A tryptophan stands at a meeting point of helix and strand on major sperm protein from Strongyloidea, the target here. From it, a largely greasy helical face runs one way, and a short valine-rich strand lies alongside. Our binder is a 65-residue minibinder with two main helices. Every structure and binding effect described here is a computational prediction, not a measurement.

The target's sequence is: MFQTPSLVEFISATLEQYQCLKSWKANAKLDISPMELLWEFEQGQHNIKISNNSKVRFAIKVRCTDTDLYTVSPVTEFVDVGKSVNIAVVRSKGPLKKDKIVLCSKQVPTDEPDAAEAFKNGVPHVDVIMMDRRIRV

The starting binder's sequence is: VDLSKMSIEEAQDYLLSMLEEILREAAKILKSGKEPKKEIRYLRRRFKWSGREMEKLQERRINEN

The two are predicted to dock like this:
């Protein structure tokens, strides 16, 4: 009996996608603070703290809906078990408006060497941090 | 089936169930020792569709918050 490598590879890929989707439901294991950034001035900086209070290692990738207006640092990083990372969100001068920071996350093995490589394939879990102008009443 | 008409949680459950079915059907084919091309092609189409729907779900999460 000859089994094609593609059927076995297909089963493996399907299991990987299933487990990825299942992990989305299992949990927000990263604690994110704050979930909203309010800009009073056209230029400035906010910081987002990402904490891993789970039992598994994560990789994160930080995206923004306006890549010309905002610079984020770091863009990709690991969040090891029991650790926290700081994301700097720096705003260039521009009109105050609604925008979003999109935090992508994936569980990674303890020996994963490159956080950016973890995001080349698959569909990560996302969390949204809202950005808006500060409005005075 | 139009997943955009479900809640995100309902759509996730639907896709999980669909992927489980694909795994069961593919395992059954593997155990049979045969390579029914039409059935395998159908499973591959469903798998690719599920990947696109997963991408759409995360885009919904981005846009709806």
């Amino acid at each position: 009996m000859f089994q094609t490598p593609s059927l076995v590879e297909f089963i493996s890929a399907t299991l990987e996608q299933y487990q990825c989707l299942k992990s989305w439901k299992a949990n927000a294991k990263l604690d994110i603070s704050p979930m909203e950034l309010l800009w009073e001035f056209e230029q400035g900086q906010h910081n987002i703290k990402i904490s891993n209070n789970s039992k598994v290692r994560f990789a994160i990738k930080v995206r923004c809906t306006d890549t010309d207006l905002y610079t984020v640092s770091p863009v990709t990083e690991f969040v090891d078990v029991g650790k926290s990372v700081n994301i700097a969100v720096v705003r260039s001068k521009g009109p105050l408006k609604k925008d979003k920071i999109v935090l992508c996350s994936k569980q990674v093995p303890t020996d994963e060497p490159d956080a950016a490589e973890a995001f080349k394939n698959g569909v990560p879990h996302v969390d949204v941090i809202m950005m808006d102008r500060r409005i005075r009443v | 089936v139009d997943l955009s008409k479900m809640s995100i949680e309902e759509a996730q459950d639907y896709l999980l169930s669909m992927l489980e079915e694909i795994l069961r059907e593919a395992a059954k084919i593997l155990k049979s020792g045969k390579e029914p091309k039409k059935e395998i092609r159908y499973l591959r189409r469903r798998f690719k569709w599920s990947g696109r729907e997963m991408e759409k779900l995360q885009e919904r999460r981005i846009n709806e918050n």

The tryptophan is the target's Trp24. The binder's first helix follows the target's helical face from Lys25 past Tyr18 and Thr14 to Leu7. Its second helix returns over the target's Phe10, Gln17 and Trp24 to reach the strand around Val126. Each round is compared with the reference, the best design so far, initially the starting binder. Swapped residues always belong to the binder.

In round 1, the binder is modified through glutamate 35 to phenylalanine and glutamate 64 to aspartate, and its predicted affinity holds steady. Glu35, in the loop between the helices, hydrogen-bonds to the target's Thr4. The ring gives up that bond and rests against Thr4 and Gln3. Position 64 goes from grazing the target's Lys100 to making no lasting contact. Neither swap is kept.

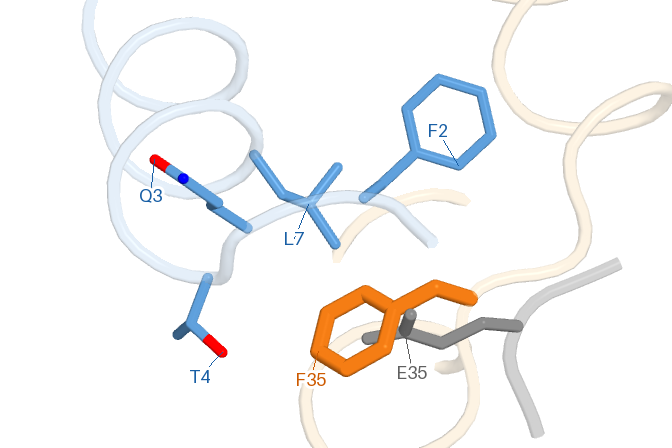
Glutamate 35 to phenylalanine near the target's Gln3, Thr4 and Leu7, with the old side chain gray, the new one orange and target residues blue. In every panel, a dashed line is a polar contact in that particular model; only those that persist from model to model count as bonds in the text.

Round 2's variant, with leucine 15 to valine and glutamate 35 to methionine, may well bind as tightly as the reference. Val15 settles against the target's Leu21, which the leucine only brushed, while Met35 lets go of Thr4. The loop's hydrogen bond again looks dispensable, and the reference stays.

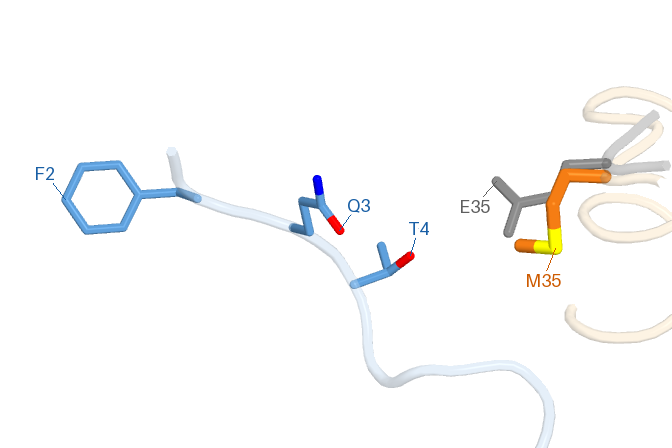
Glutamate 35 to methionine beside the target's Phe2, Gln3 and Thr4.

So, in round 3, glutamate 55 to lysine versus the reference: they are predicted to bind about the same. Both side chains lean on the target's Val123 from the second helix. A valine offers no charge to pair with, which probably explains why reversing the charge matters so little.

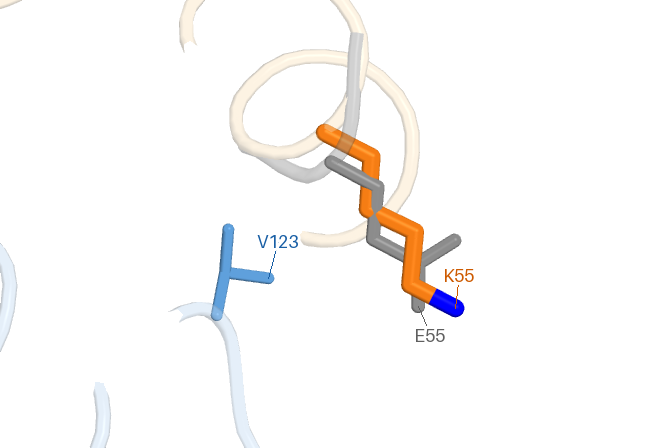
Glutamate 55 to lysine next to the target's Val123.

Where round 4 makes leucine 23 to isoleucine and leucine 30 to valine, modelled affinity is preserved. Ile23 retains the target's Thr14 and Leu15 but no longer reaches Tyr18. The shorter Val30 keeps Leu7 and releases Gln3 and Ile11, while the binder's Ile40 moves onto Leu7. This end of the first helix seems to tolerate some trimming.

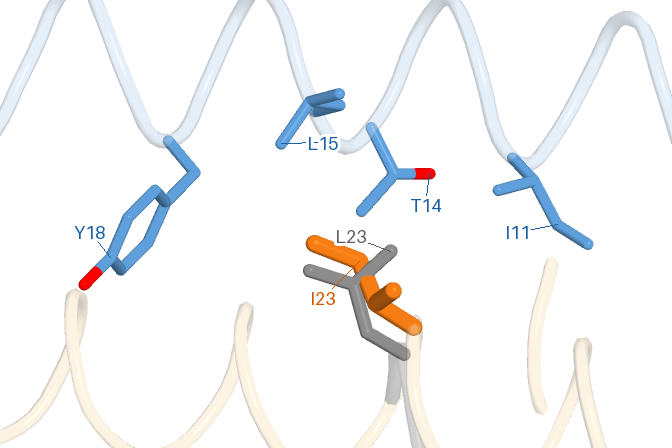
Leucine 23 to isoleucine among the target's Ile11, Thr14, Leu15 and Tyr18.

Given serine 50 to valine and glutamine 58 to glutamate, round 5's variant is expected to equal the reference. Valine lacks the hydroxyl with which Ser50 bonds to the target's Gln17. Glu58 still lies against the target's Trp24 and Val126, but loses Val123 and the hydrogen bond to the Pro124 backbone, having no amide hydrogen to donate. The contacts do not explain why these losses go unpunished.

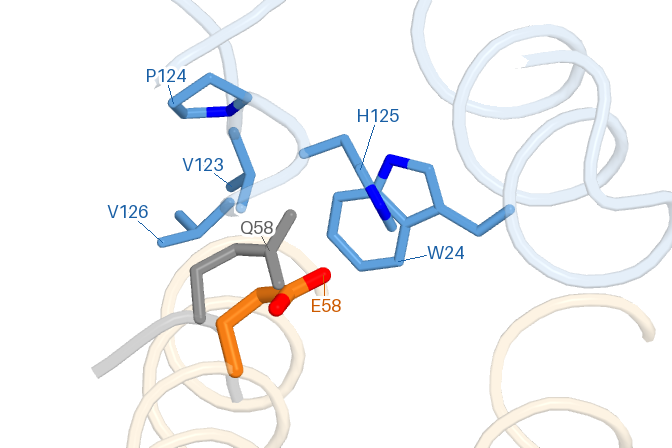
Glutamine 58 to glutamate, with the target's Trp24 and Val123 through Val126.

Of the reference and round 6's variant, with leucine 15 to lysine and isoleucine 62 to glycine, the better predicted binder is neither. Lys15 lies against the target's Leu21. Gly62 abandons the target's Val102 and Val128 and a backbone bond to Lys100. The whole binder shifts, and its Ile8 finds the target's Gln107, Val108 and Pro109, possibly compensating.

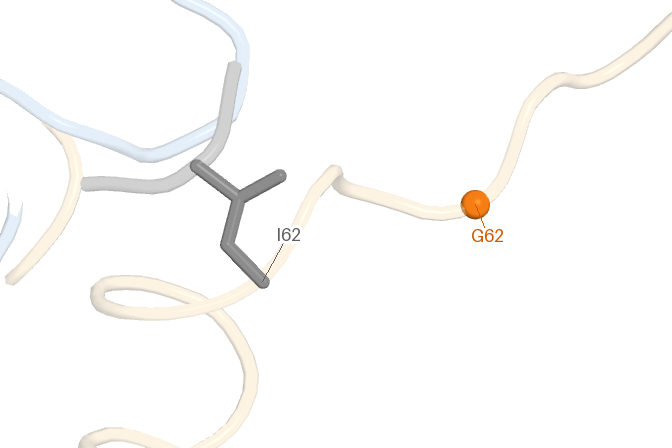
Isoleucine 62 to glycine, with the old binder laid onto the new pose and no target residue near enough to draw.

Round 7 modifies the binder through glutamate 20 to aspartate and isoleucine 62 to threonine, and computed affinity is essentially unchanged. Glu20 hydrogen-bonds to the target's Tyr18, whereas the shorter aspartate hardly reaches it. Thr62 only skims the target's Val126, and the binder's Asn65 detaches too. The tip of the second helix apparently contributes little, and the starting design remains the reference.

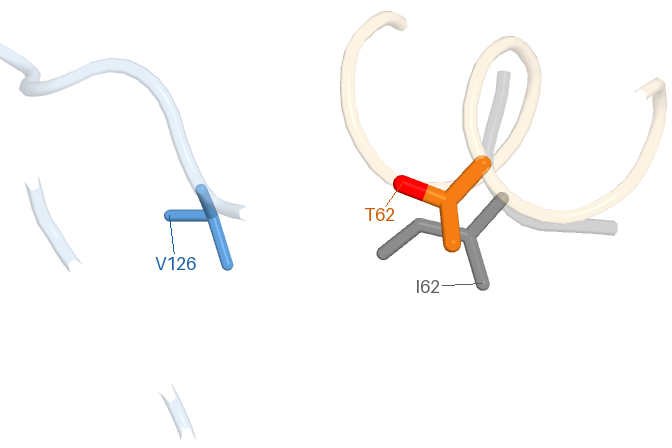
Isoleucine 62 to threonine near the target's Val126, with the old binder laid onto the new pose.

Round 8's variant, with glutamate 9 to arginine and phenylalanine 47 to isoleucine, may well bind far less tightly than the reference. Arg9 forfeits a salt bridge to the target's Lys25, putting a like charge in its place. Phe47 spans the target's Phe10, Ala13, Thr14 and Gln17, but isoleucine covers only Phe10 and Thr14. Either loss could be responsible, and both swaps are dropped.

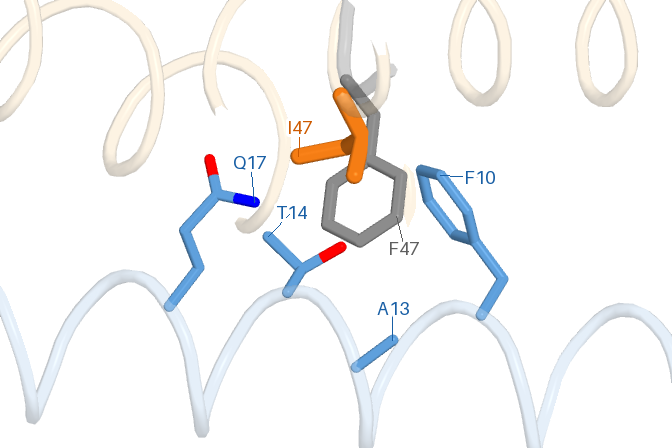
Phenylalanine 47 to isoleucine over the target's Phe10, Ala13, Thr14 and Gln17.

So, in round 9, leucine 23 to glutamate versus the reference: predicted binding is about the same. Glu23 keeps the target's Leu15 but leaves Thr14 and Tyr18. Elsewhere, the binder's Arg61 forms a salt bridge with the target's Asp127, which may offset the lost packing.

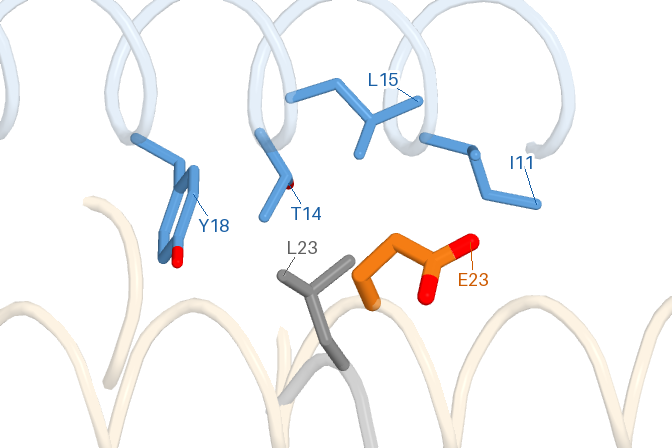
Leucine 23 to glutamate beside the target's Ile11, Thr14, Leu15 and Tyr18.

Where round 10 makes alanine 26 to glutamine and glutamine 58 to asparagine, predicted affinity climbs. Ala26, in the first helix, touches the target's Phe10 and Ile11. Glutamine keeps both and reaches far enough to hydrogen-bond to Thr14. Asn58 gives up the target's Val123 but retains Trp24, Val126 and the Pro124 backbone bond. Its shorter side chain may let the helix settle closer, since the binder's Leu57 and Arg61 now meet Trp24. The two swaps share the credit, and this variant becomes the reference.

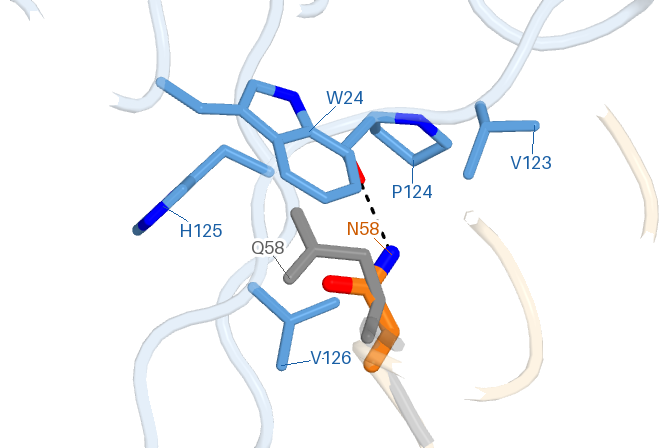
Glutamine 58 to asparagine, with the target's Trp24 and Val123 through Val126.

Given glutamine 26 to tryptophan, round 11's variant is expected to match the new reference. The indole, which can also donate a hydrogen bond, keeps the bond to the target's Thr14 and extends to Leu7. However, the binder's Leu43 and Phe47 come off the target's Phe10. The extra bulk seems to trade one contact for another, so Gln26 stays.

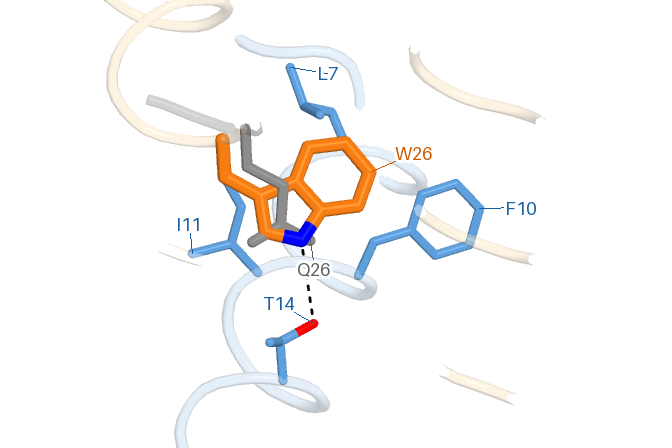
Glutamine 26 to tryptophan against the target's Leu7, Phe10, Ile11 and Thr14.

Of the reference and round 12's leucine 19 to methionine variant, the better predicted binder is the variant. Leu19 sits midway along the first helix, against the target's Gln17 and Tyr18. Methionine holds both and adds Thr14, while the binder's Glu9 and Gln12 regain the target's Lys25. A longer, unbranched hydrophobic chain plausibly fits this surface more closely. The swap stands alone, so it earns the credit, and Met19 enters the reference.

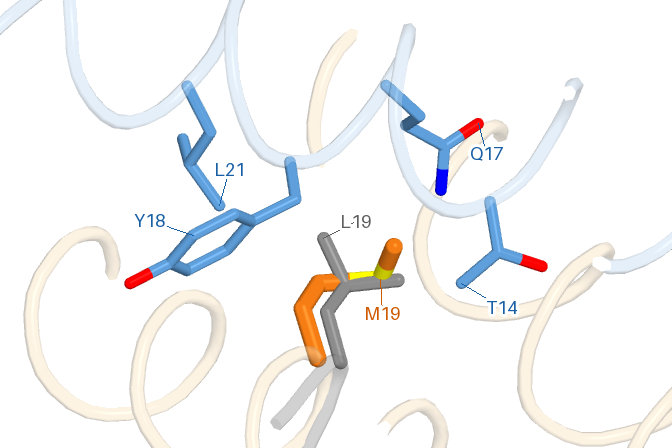
Leucine 19 to methionine among the target's Thr14, Gln17, Tyr18 and Leu21.

In round 13, the binder is modified through leucine 23 to histidine and glutamate 35 to phenylalanine, and its predicted affinity stays level. His23 covers the target's Thr14, Leu15 and Tyr18 just as leucine does, and Phe35 rests on the target's Thr4. Position 23 has now accepted branched, acidic and aromatic replacements without gaining from any. The reference is unchanged.

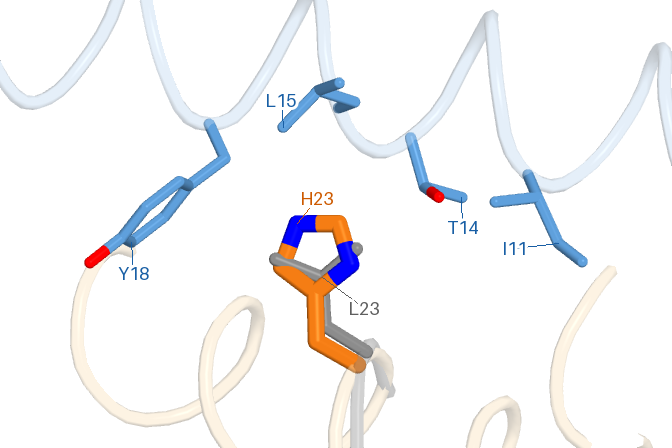
Leucine 23 to histidine beside the target's Ile11, Thr14, Leu15 and Tyr18.

Round 14's variant, with arginine 44 to tryptophan and asparagine 58 to isoleucine, may well bind far less tightly than the reference. Trp44 preserves contact with the target's Thr4, Pro5 and Phe10 but loses the bond to the Pro5 backbone. Ile58 sits against the target's Trp24, Val123 and Val126, yet its side chain cannot bond to Pro124. Round 5 lost that bond harmlessly, so the bond alone is an incomplete explanation. Both swaps are discarded.

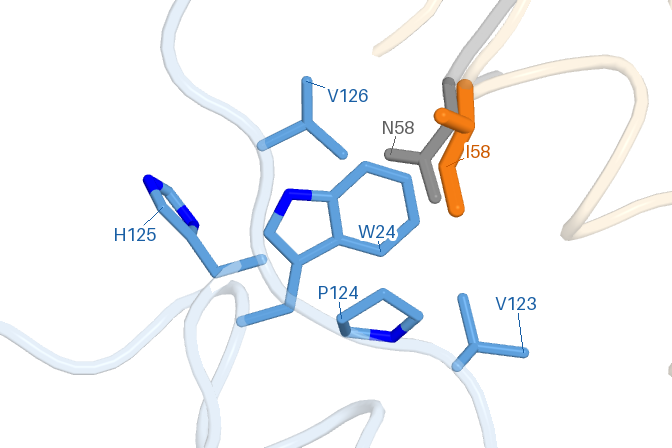
Asparagine 58 to isoleucine, with the target's Trp24 and Val123 through Val126.

So, in round 15, glutamine 12 to aspartate with serine 50 to threonine versus the reference: the variant is predicted to bind more weakly. Gln12 lies across the target's Trp24 and Lys25, whereas the short aspartate scarcely meets Trp24, and the binder's Glu9 loses its salt bridge. Thr50 no longer bonds to the target's Gln17. Since Val50 was tolerated earlier, suspicion leans toward position 12, though neither swap is isolated.

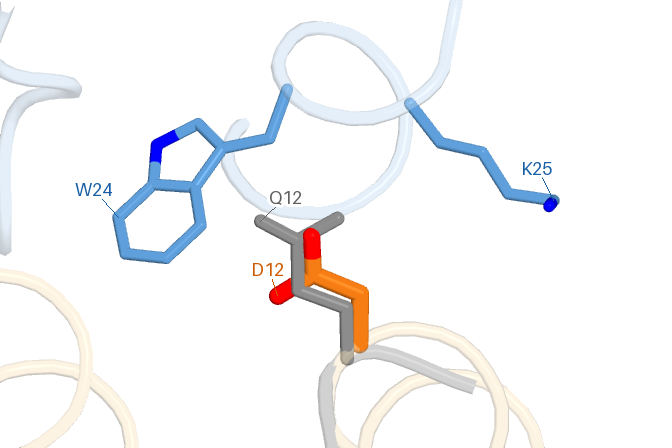
Glutamine 12 to aspartate near the target's Trp24 and Lys25.

Where round 16 makes phenylalanine 47 to tyrosine and glutamate 55 to valine, computed affinity rises. Tyr47 keeps the ring's contacts with the target's Phe10, Ala13, Thr14 and Gln17, including a backbone hydrogen bond with Gln17. Val55 largely withdraws from the target's Val123. Neither adds a contact of its own, but the binder's Asn58 now meets the target's His125, and Arg61 bonds to the Val126 backbone. Closer seating on the strand may explain the gain, and both swaps pass into the reference.

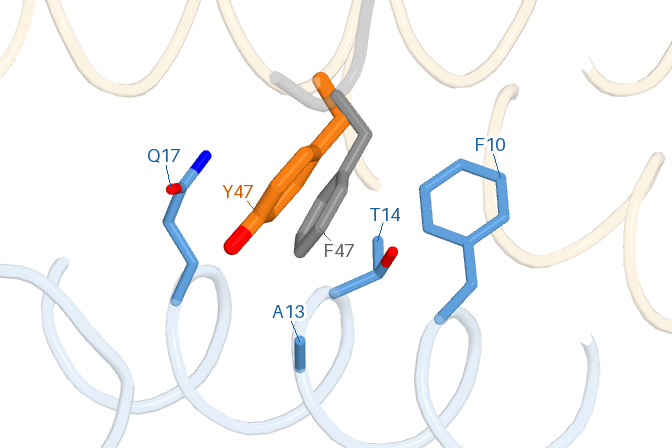
Phenylalanine 47 to tyrosine over the target's Phe10, Ala13, Thr14 and Gln17.

Given methionine 19 to arginine and asparagine 58 to leucine, round 17's variant is expected to fall far short of the reference. The prediction cannot place this binder reliably, so we have no new contacts to read. In the reference, Met19 nestles against the target's Gln17, Tyr18 and Leu21, and Asn58 bonds to the backbone of Pro124 and Val126. Burying a charge at the first spot or removing the amide at the second could each be costly.

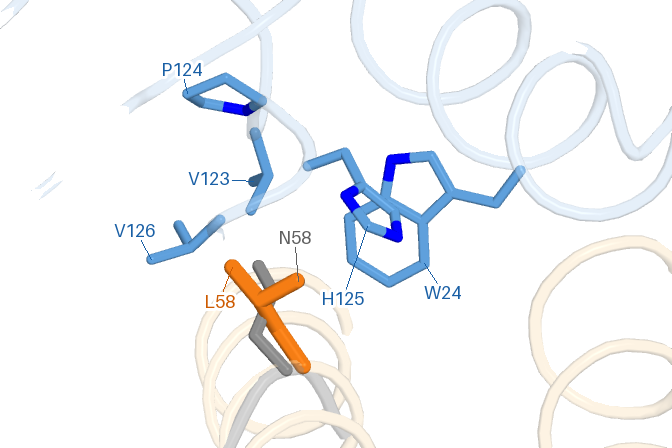
Asparagine 58 to leucine near the target's Trp24 and Val123 through Val126, with the variant laid onto the earlier design's pose.

Of the reference and round 18's variant, with glutamate 20 to lysine and glutamate 35 to aspartate, the better predicted binder is the reference. Lys20 still touches the target's Tyr18 but loses the hydrogen bond, and Asp35 leaves the target's Gln3. Similar losses were tolerated earlier. The cause may instead be the new positive charge near the target's Lys22, or the distant loss of the salt bridge between the binder's Arg61 and the target's Asp127.

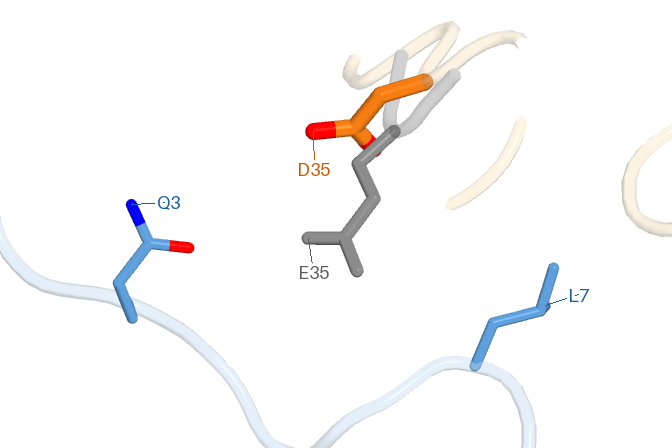
Glutamate 35 to aspartate near the target's Gln3 and Leu7.

Round 19 modifies the binder through asparagine 58 to leucine and arginine 61 to isoleucine, and its predicted affinity falls sharply. Leu58 touches the target's Trp24, Val123 and Val126 but makes neither backbone bond. Arg61 bonds to the target's His125 and the Val126 backbone and pairs with Asp127, whereas Ile61 merely rests on Trp24. Despite its valines, this strand seems to want polar partners for its exposed edge.

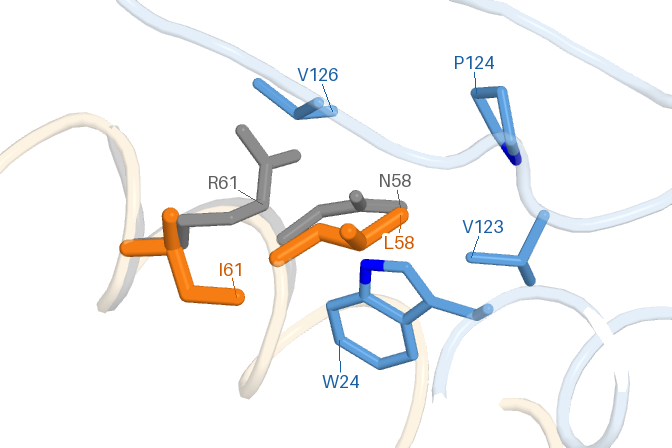
Asparagine 58 to leucine and arginine 61 to isoleucine near the target's Trp24, Val123, Pro124 and Val126, with the old binder laid onto the new pose.

The best design overall is round 16's, carrying Met19, Gln26, Tyr47, Val55 and Asn58. It is predicted to bind far better than the starting binder, with a confidently modelled interface.

Its sequence is: VDLSKMSIEEAQDYLLSMMEEILREQAKILKSGKEPKKEIRYLRRRYKWSGREMVKLNERRINEN

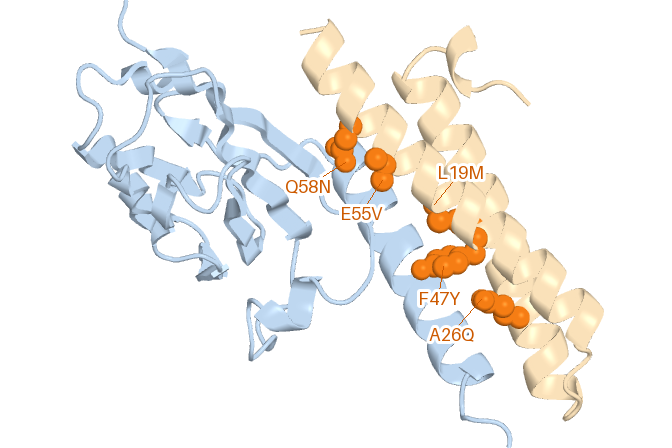
The whole final complex, with the target pale blue, the binder pale orange and side chains that differ from the start as orange spheres.

What, then, does this target want? Along its helical face, the predictions favor a flexible hydrophobic methionine at binder position 19, an aromatic ring at 47, and a side chain at 26 that can hydrogen-bond to the target's Thr14. The binder's Leu16 and Met54, never swapped, cover the region around the target's Leu21. At the strand, the predictions favor a short amide at 58 and arginine at 61, which satisfy the target's backbone and Asp127. Binder positions 15, 23, 35, 55 and 62 appear forgiving.

The chief thing to avoid is an aliphatic side chain at 58, present in three variants predicted to bind far worse. The predictions also disfavor designs with isoleucine at 47 or 61, tryptophan at 44, aspartate at 12, or positive charge at 9, 19 or 20. Each of these came with a second swap, so treat them as cautions rather than isolated causes.